The starting design was an 80-residue helical minibinder, and its target was a GIY-YIG domain-containing protein. The design had no dependable placement on the target, so there was at first no interface to describe. All structures and binding outcomes here came from structure prediction, and none was measured.

Target sequence: MSEQTSIWFLYVIRTAKQSLYTGITTDVQRRLRQHQNNKGAKHLKGHQDLKVVYQVKVGGRSLALKLEYRIKHLSKKDKEALIIQSPDLNNLLKLLDK

Starting design: QEERISIRDIRRVLAELSRGSPDPRIRELARRYLEFFNTFYPDDESISLSEFRRLFAFNPRLRRLVLREVRRARRRRRQQ

Backbone model:
């Protein structure tokens, strides 16, 4: 059985149509498989060839939720710049003004 | 005041690296950056050195390669 406390990751998925989906999870590979099998987020329903284009280990759920909110509200240009830069947690916090 | 870097030059160098670098990670990274610049920057734009460094902040090997080749190309043009 898993622990009550889990380590959270933030991830970004790109669809074949080039849209971006931001999420958090305790297991990125399992979540990707759920999305690929249409058992994941409804926003990804019907999409094939989903690709994780960014992920970072965050740790606590509260911080992961805050980062998810901040990243979801970036412009597409700024999201793509984030993906290309691929920061670790400390550098992500610097980019987002913590 | 600050050095400006041509988007056209950045794209040219990235295209060359995406095809010709002996390092497959550099080839793939250059291809991704080329797509990014193609999508979001007009060809006639330039960016500051500070903006260039920020966009490549966590990819320093590619940053060094691109900046070196852009500067080399500018020097050749000025000498003609």
């Amino acid at each position: 059985m898993s622990e009550q406390t889990s380590i959270w990751f933030l991830y970004v998925i790109r669809t074949a149509k080039q849209s971006l989906y931001t999420g958090i999870t305790t297991d990125v590979q399992r979540r990707l498989r759920q999305h690929q099998n249409n058992k994941g987020a409804k926003h990804l329903k019907g999409h094939q060839d989903l690709k994780v284009v960014y992920q970072v280990k965050v740790g606590g759920r509260s911080l992961a939720l805050k980062l998810e909110y901040r990243i979801k509200h970036l412009s597409k240009k700024d999201k793509e710049a984030l993906i290309i830069q691929s920061p670790d947690l400390n550098n992500l916090l610097k980019l987002l003004d913590k | 005041q600050e050095e400006r870097i041509s988007i056209r030059d950045i794209r040219r160098v990235l295209a060359e690296l995406s095809r010709g670098s002996p390092d497959p990670r550099i080839r793939e990274l250059a291809r991704r950056y080329l797509e990014f610049f193609n999508t979001f920057y007009p060809d006639d734009e330039s960016i500051s050195l500070s903006e260039f460094r920020r966009l490549f902040a966590f990819n320093p090997r590619l940053r060094r390669l691109v900046l070196r080749e852009v500067r080399r190309a500018r020097r050749r043009r000025r000498q003609q």

Each mutant was built on the running best and compared with it. All substitutions were in the binder.

## Mutant 1: R32Y and F40Y

With R32Y and F40Y, both in the binder's second helix, computed binding went down. The first traded a flexible, positively charged side chain for an aromatic ring, and the second added a hydroxyl to an existing ring. Neither parent nor mutant could be placed reliably, so no contacts explained the drop. The starting design remained the running best.

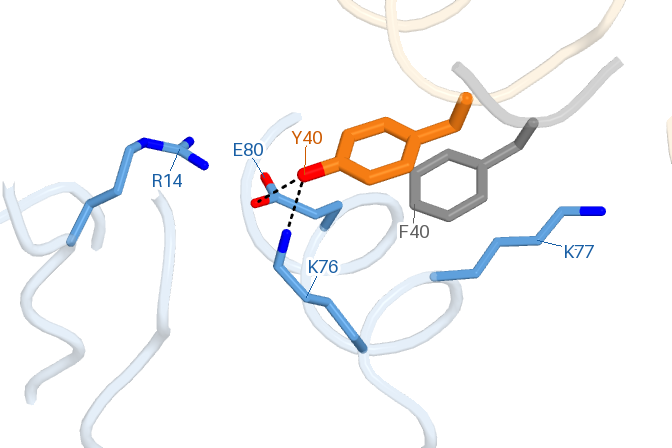
F40Y near target R14, K76, K77 and E80, with the old side chain in gray, the new one in orange and target residues in blue. These views use one predicted model apiece and draw its polar contacts as dashes; some don't hold up in repeat predictions, and the text doesn't count them.

## Mutant 2: R32K

R32K on its own was predicted to be advantageous. Lysine kept the positive charge but replaced the broad guanidinium group with a small amine. The binder now took up a defined position, in which K32 only grazed target I84. So slight a contact hardly explained the gain, though the smaller head group may have let the second helix settle against the target. This mutant became the running best.

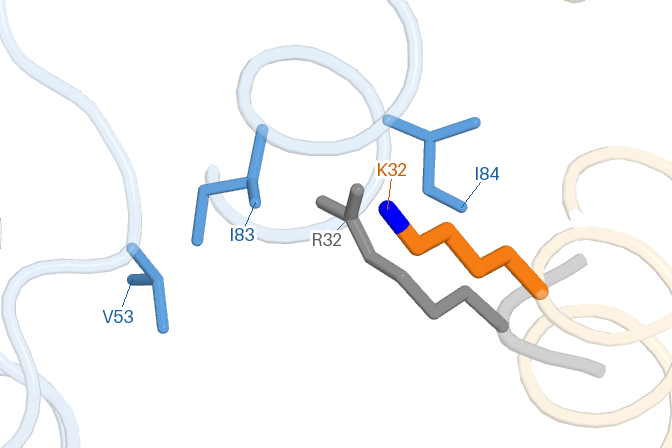
R32K with target V53, I83 and I84.

## Mutant 3: Y41R and F58L

Predicted affinity was far lower for Y41R with F58L, two substitutions in binder loops. Y41 had lain against target K77 and hydrogen-bonded to it, while F58 had rested on target Q85, P87 and N91. The mutant lost its defined position. Arginine would bring a positive charge up to a lysine, and leucine would cover less surface than the phenyl ring, so either could have been responsible. Both were discarded.

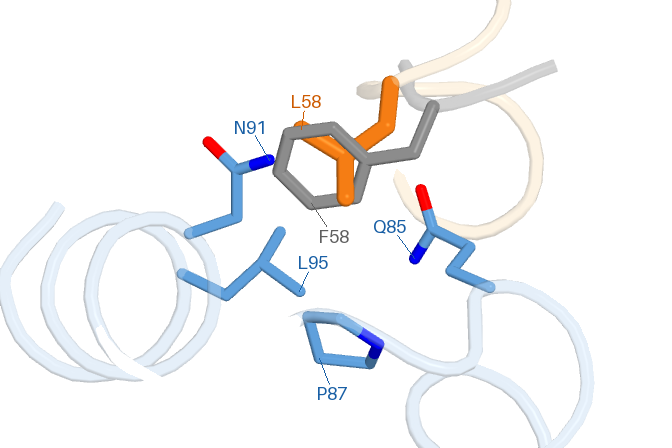
F58L with target Q85, P87, N91 and L95.

## Mutant 4: F40D and N59Q

F40D and N59Q together sent computed binding sharply down. The F40 ring had lain across target K76, K77 and E80, whereas N59, in the loop after the third helix, had only brushed target I84 and Q85. The mutant could not be placed with confidence. F40D was the likelier cause: lysine and glutamate offer aliphatic stems for a ring to rest on, and a short aspartate would cover little of them while bringing its charge near E80. Neither substitution was kept.

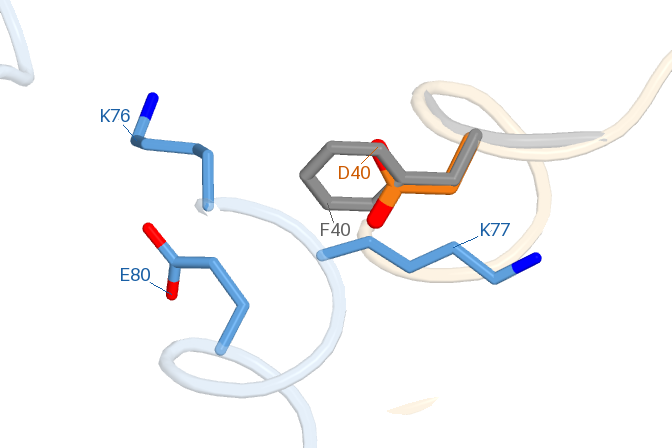
F40D, laid onto the earlier design's pose, with target K76, K77 and E80.

## Mutant 5: F40W and Y41E

The pair F40W and Y41E was predicted to be severely damaging. Both original rings had touched target K77, with F40 also reaching K76 and E80, and no reliable pose survived their replacement. Glutamate might have been expected to pair with K77, but it could not reproduce the flat face of tyrosine, and tryptophan may have been too bulky next door. The two effects could not be separated, and the running best stood.

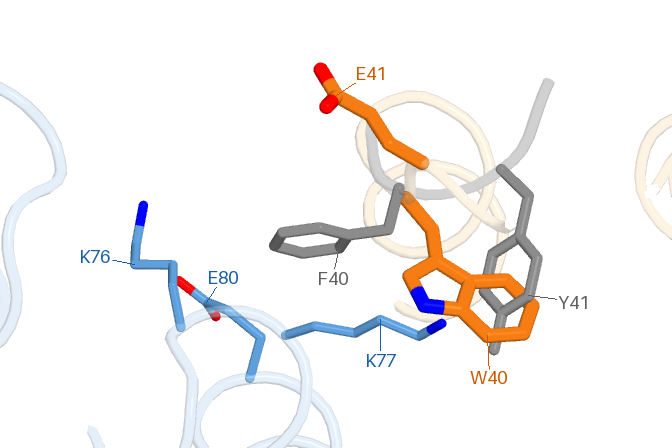
F40W and Y41E, laid onto the earlier design's pose, with target K76, K77 and E80.

## Mutant 6: L55I and A57P

Computed binding went up with L55I, in the third helix, and A57P, in the following loop. L55 had made glancing contact with target A81 and Q85, and isoleucine kept only the touch on Q85. At position 57, a backbone hydrogen bond to Q85 gave way to contact from proline. Proline restricts the backbone and may have steadied the loop carrying F58, although the contacts alone did not account for the gain. Both substitutions entered the running best.

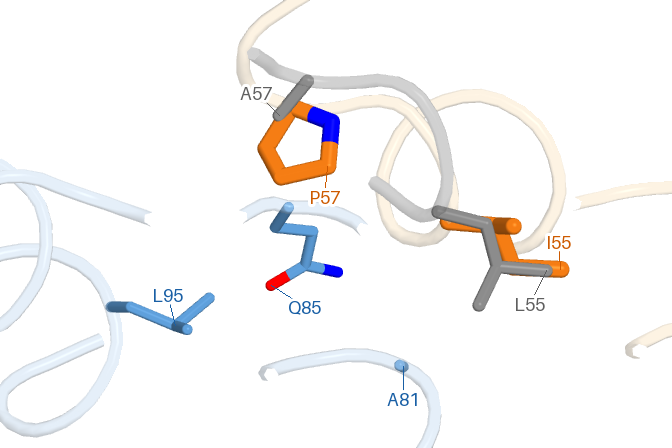
A57P and L55I with target A81, Q85 and L95.

## Mutant 7: K32R and F40Y

Combining K32R with F40Y gave a lower predicted affinity. Like the lysine, R32 lay against target I84, and it added a hydrogen bond to the backbone of target I83. Y40 covered target K76, K77 and E80 as phenylalanine had, with no hydrogen bond from its hydroxyl. The contacts left the decline unexplained, and showed that an extra hydrogen bond need not improve a design. The pair was dropped.

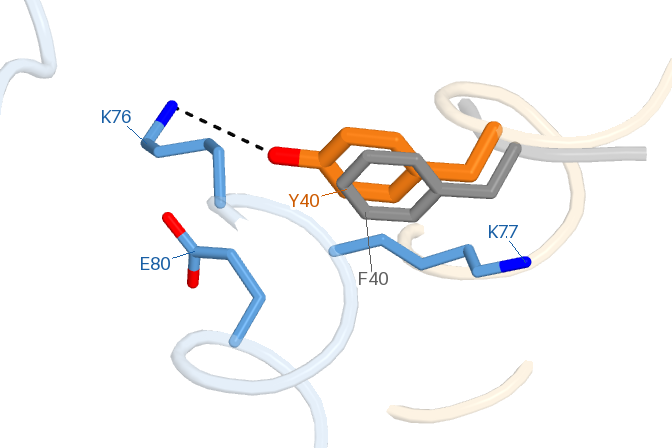
F40Y with target K76, K77 and E80.

## Mutant 8: K32R and N59L

Combining K32R with N59L gave a higher predicted affinity. Position 32 stayed against target I84. N59 had made no consistent contact in the running best, but leucine settled onto target Q85. Elsewhere, binder Y33 gained both a hydrogen bond and close contact with Q85, and binder E51 formed a salt bridge with target K77. A nonpolar side chain at 59 plausibly helped seat the whole face, though its effect was not isolated. Both substitutions were carried forward.

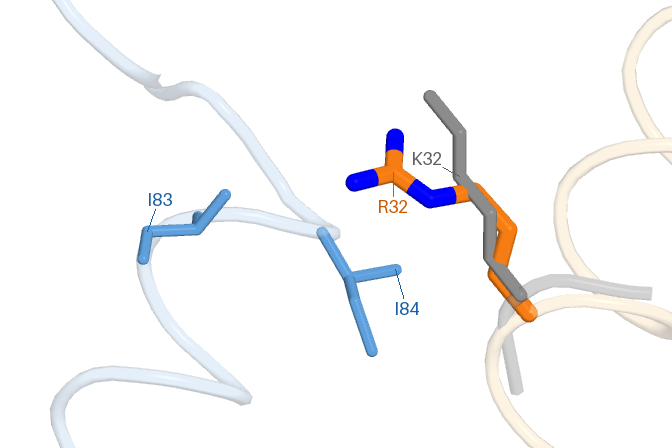
K32R with target I83 and I84.

## Mutant 9: F36V and L59E

For F36V with L59E, computed binding fell steeply. F36, in the second helix, had spanned target K77, E80, A81 and I84, and L59 had covered Q85. The mutant had no trustworthy placement. Valine was probably too short to reach over the small A81 and its neighbours, while glutamate put a charge where leucine had offered a nonpolar surface. Neither was retained.

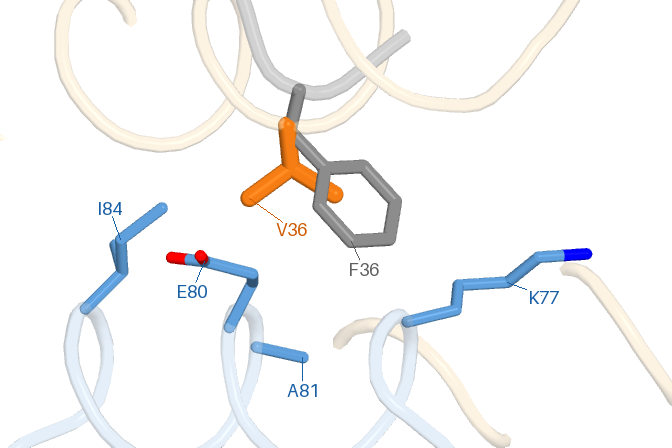
F36V with target K77, E80, A81 and I84.

## Mutant 10: R32M

R32M alone was predicted to be strongly damaging. Methionine still lay against target I84. Binder Y33 no longer rested on target Q85, while the backbone of binder I55 gained a hydrogen bond to it. These modest shifts did not explain so large a loss. Since lysine and arginine had each served here, the positive charge may have mattered, even without a salt bridge to the target. R32 stayed.

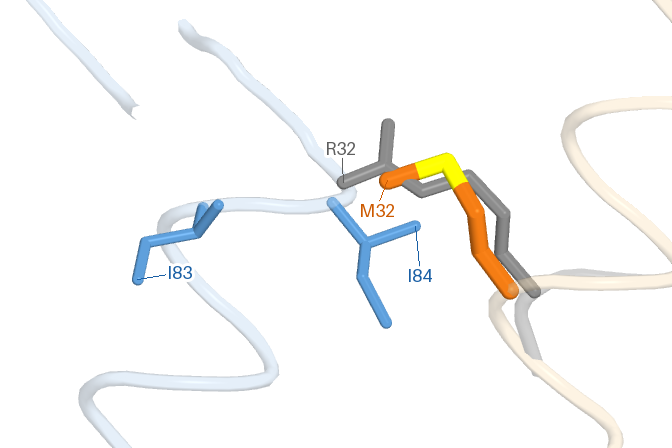
R32M with target I83 and I84.

## Mutant 11: L34A

L34A left computed binding essentially unchanged. Although it belonged to the same helix as Y33 and F36, position 34 made no consistent contact with the target as either leucine or alanine. Alanine suits a helix well, and the larger side chain was apparently dispensable. The running best kept L34.

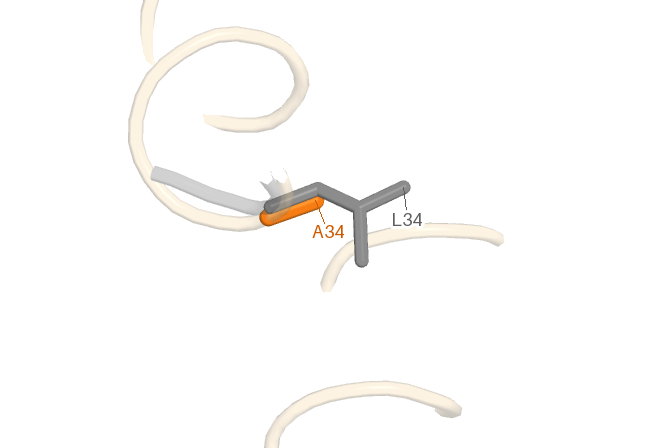
L34A, with no target residue close enough to be drawn.

## Mutant 12: E51M and F56E

Predicted affinity was much lower after E51M and F56E, both in the third helix. E51 had formed the salt bridge with target K77, which neutral methionine could not make. F56 had scarcely reached target Q85, but its ring may have supported the binder's own core, where a glutamate would be poorly accommodated. The mutant lacked a reliable pose and was set aside.

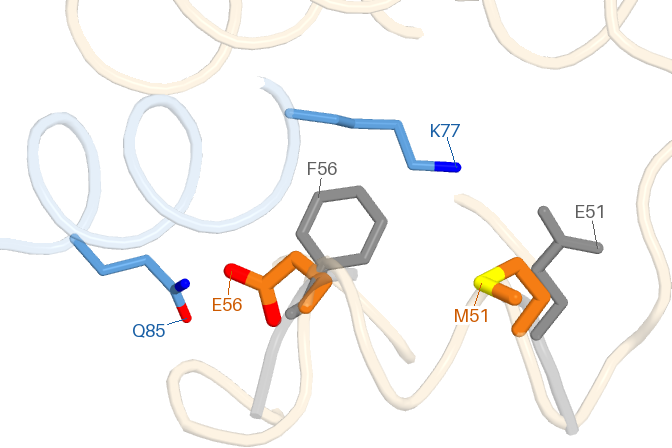
E51M and F56E, laid onto the earlier design's pose, with target K77 and Q85.

## Mutant 13: F40Y and P57L

F40Y together with P57L raised computed binding. Y40 kept the ring against target K77 and E80 and this time hydrogen-bonded to K76. At 57, proline's contact with target Q85 was replaced by a backbone hydrogen bond. The backbone of binder I55 also bonded to Q85, and binder F58 reached target L92, while binder Y33 lost its hydrogen bond to Q85. Removing proline restored a backbone NH and some flexibility, which may have let the loop fit more closely. The pair went into the running best.

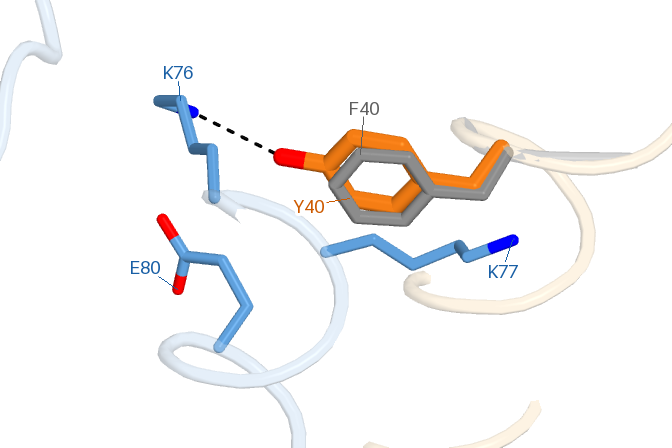
F40Y with target K76, K77 and E80.

## Mutant 14: F36A and F58R

The substitutions F36A and F58R were predicted to be very damaging. F36 had covered target K77, E80, A81 and I84. F58 had lain among target L82, Q85, P87, N91, L92 and L95, with its backbone bonded to Q85. Alanine removed the first ring, and arginine brought a charge to the largely hydrophobic patch under the second. Either could explain why the pose was lost, and both were rejected.

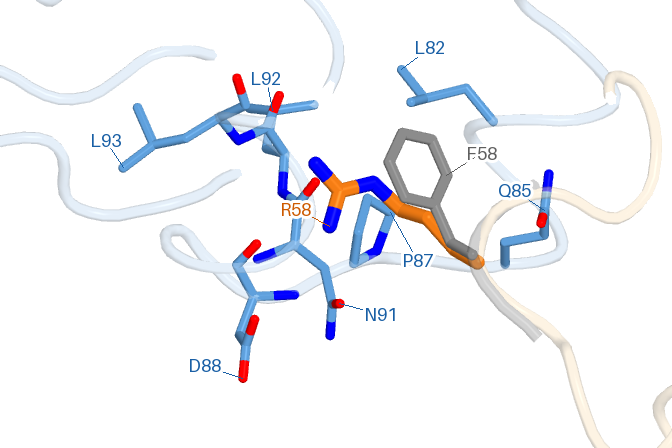
F58R, laid onto the earlier design's pose, with target L82, Q85, P87, D88, N91, L92 and L93.

## Mutant 15: S18D and Y40F

S18D with Y40F was tolerated, with predicted affinity about level. Position 18, in the first helix, had no consistent target contact before or after. Phenylalanine gave up the hydrogen bond to target K76 but lay across K76, K77 and E80. This suggested that the ring mattered more than the hydroxyl, and that the gain in mutant 13 owed more to P57L. The running best kept S18 and Y40.

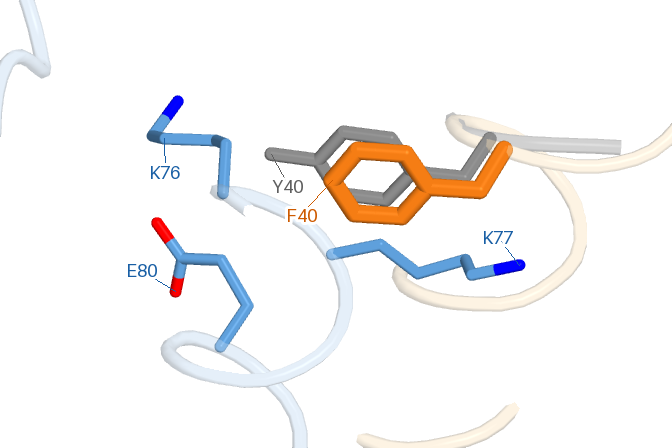
Y40F with target K76, K77 and E80.

## Mutant 16: Y33M and Y40W

Computed binding went down when Y33M was paired with Y40W. Methionine kept tyrosine's contact with target I84 but not with Q85. Tryptophan touched target K76 and K77, without the hydrogen bond or the contact with E80. Binder F36 also left E80, and binder L57 exchanged its backbone bond to Q85 for contact with target K94. The larger ring may have nudged the binder out of position, though Y33M could equally have contributed. Neither was adopted.

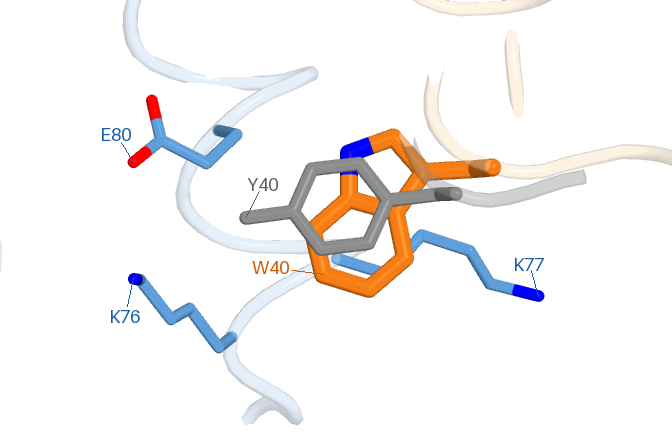
Y40W with target K76, K77 and E80.

## Mutant 17: F56K and F58N

With F56K and F58N, predicted affinity was far lower. F56 had been marginal to the interface, just touching target Q85, but F58 had covered the patch around target L82, P87, L92 and L95. No dependable pose remained. A small, polar asparagine would leave that patch mostly bare, and lysine at 56 may also have disturbed the binder's fold. Both phenylalanines stayed.

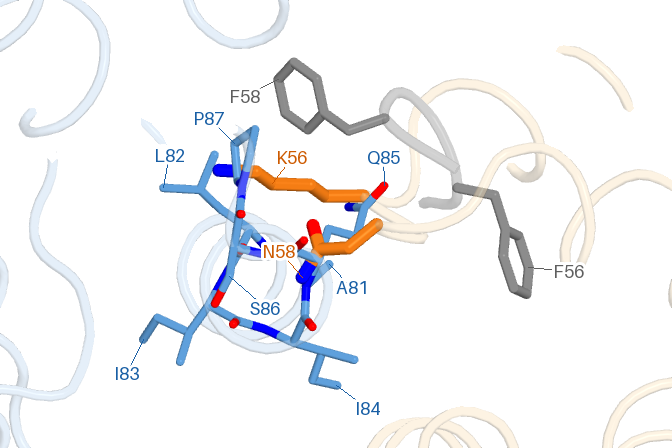
F58N and F56K, laid onto the earlier design's pose, with target A81, L82, I83, I84, Q85, S86 and P87.

## Mutant 18: I55A and L57A

Trimming two side chains with I55A and L57A made little difference to computed binding. Both positions kept their backbone hydrogen bonds to target Q85, which alanine can make just as well. Binder Y33 lost contact with Q85 and binder F58 with target L92, at no evident cost. These two positions therefore seemed to act mainly through the main chain. The running best was unchanged.

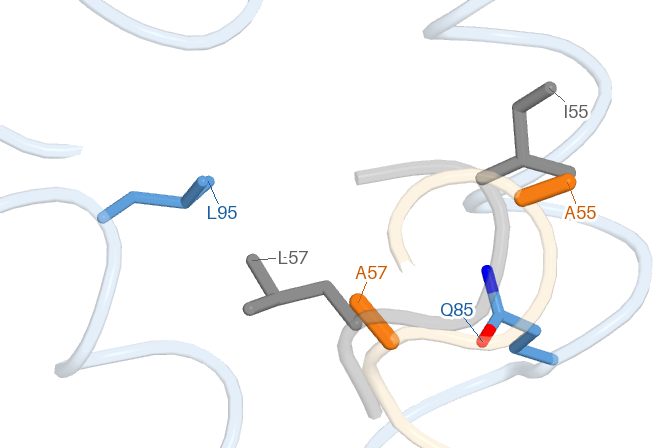
I55A and L57A with target Q85 and L95.

## Mutant 19: F36D and Y40K

F36D with Y40K brought computed binding far down. The two rings, a helical turn apart, had together covered target K77, E80, A81 and I84, with Y40 hydrogen-bonded to K76. The mutant could no longer be placed reliably. Aspartate would set a negative charge beside E80 and the nonpolar A81 and I84, while lysine would face two target lysines. Neither substitution was kept.

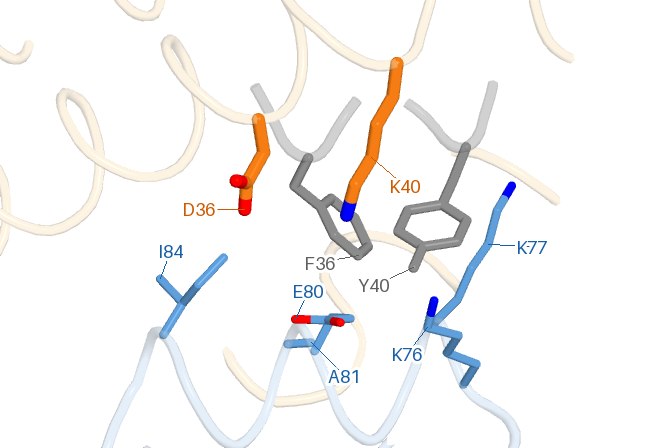
F36D and Y40K, laid out with target K76, K77, E80, A81 and I84.

## The resulting design and what the target favors

The best design overall was mutant 13, which had a confidently modelled interface and a far higher predicted affinity than the start. It differed from the start by F40Y, L55I, A57L and N59L, position 32 having returned to arginine.

Final design: QEERISIRDIRRVLAELSRGSPDPRIRELARRYLEFFNTYYPDDESISLSEFRRIFLFLPRLRRLVLREVRRARRRRRQQ

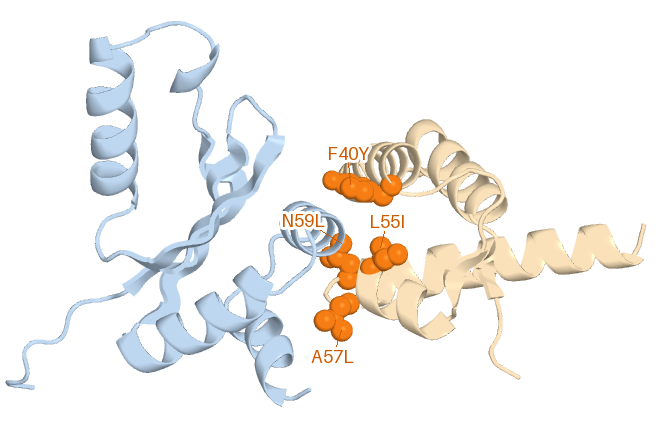
The whole final complex, with the target in pale blue, the binder in pale orange and the side chains that differ from the start as orange spheres.

The predictions favored aromatic rings over two neighbouring parts of the target. Along the helical face from K76 to I84, they favored binder F36 over A81 and I84, phenylalanine or tyrosine at 40 across the lysine and glutamate stems, and Y41 against K77. On the hydrophobic patch of target L82, P87, L92 and L95, they favored binder F58. These preferences were inferred from paired substitutions, so the share of each residue remained uncertain.

Between those areas, target Q85 was the hub, bonding to the binder's backbone at 55, 57, 58 and 59 and lying against Y33 and L59. Alanine sufficed at 55 and 57, while the predictions leaned toward a non-proline residue at 57 and leucine at 59. They also favored a long, positively charged side chain at 32 beside target I84, and glutamate at 51 to pair with target K77. Binder positions 18 and 34 tolerated the changes tried.

The predictions argued against small or charged replacements at binder positions 36, 40, 41 and 58, even where the nearby target residues were charged themselves. Methionine at 32 fared poorly on its own, as did the pairs that included tryptophan at 40 or a charge at 56.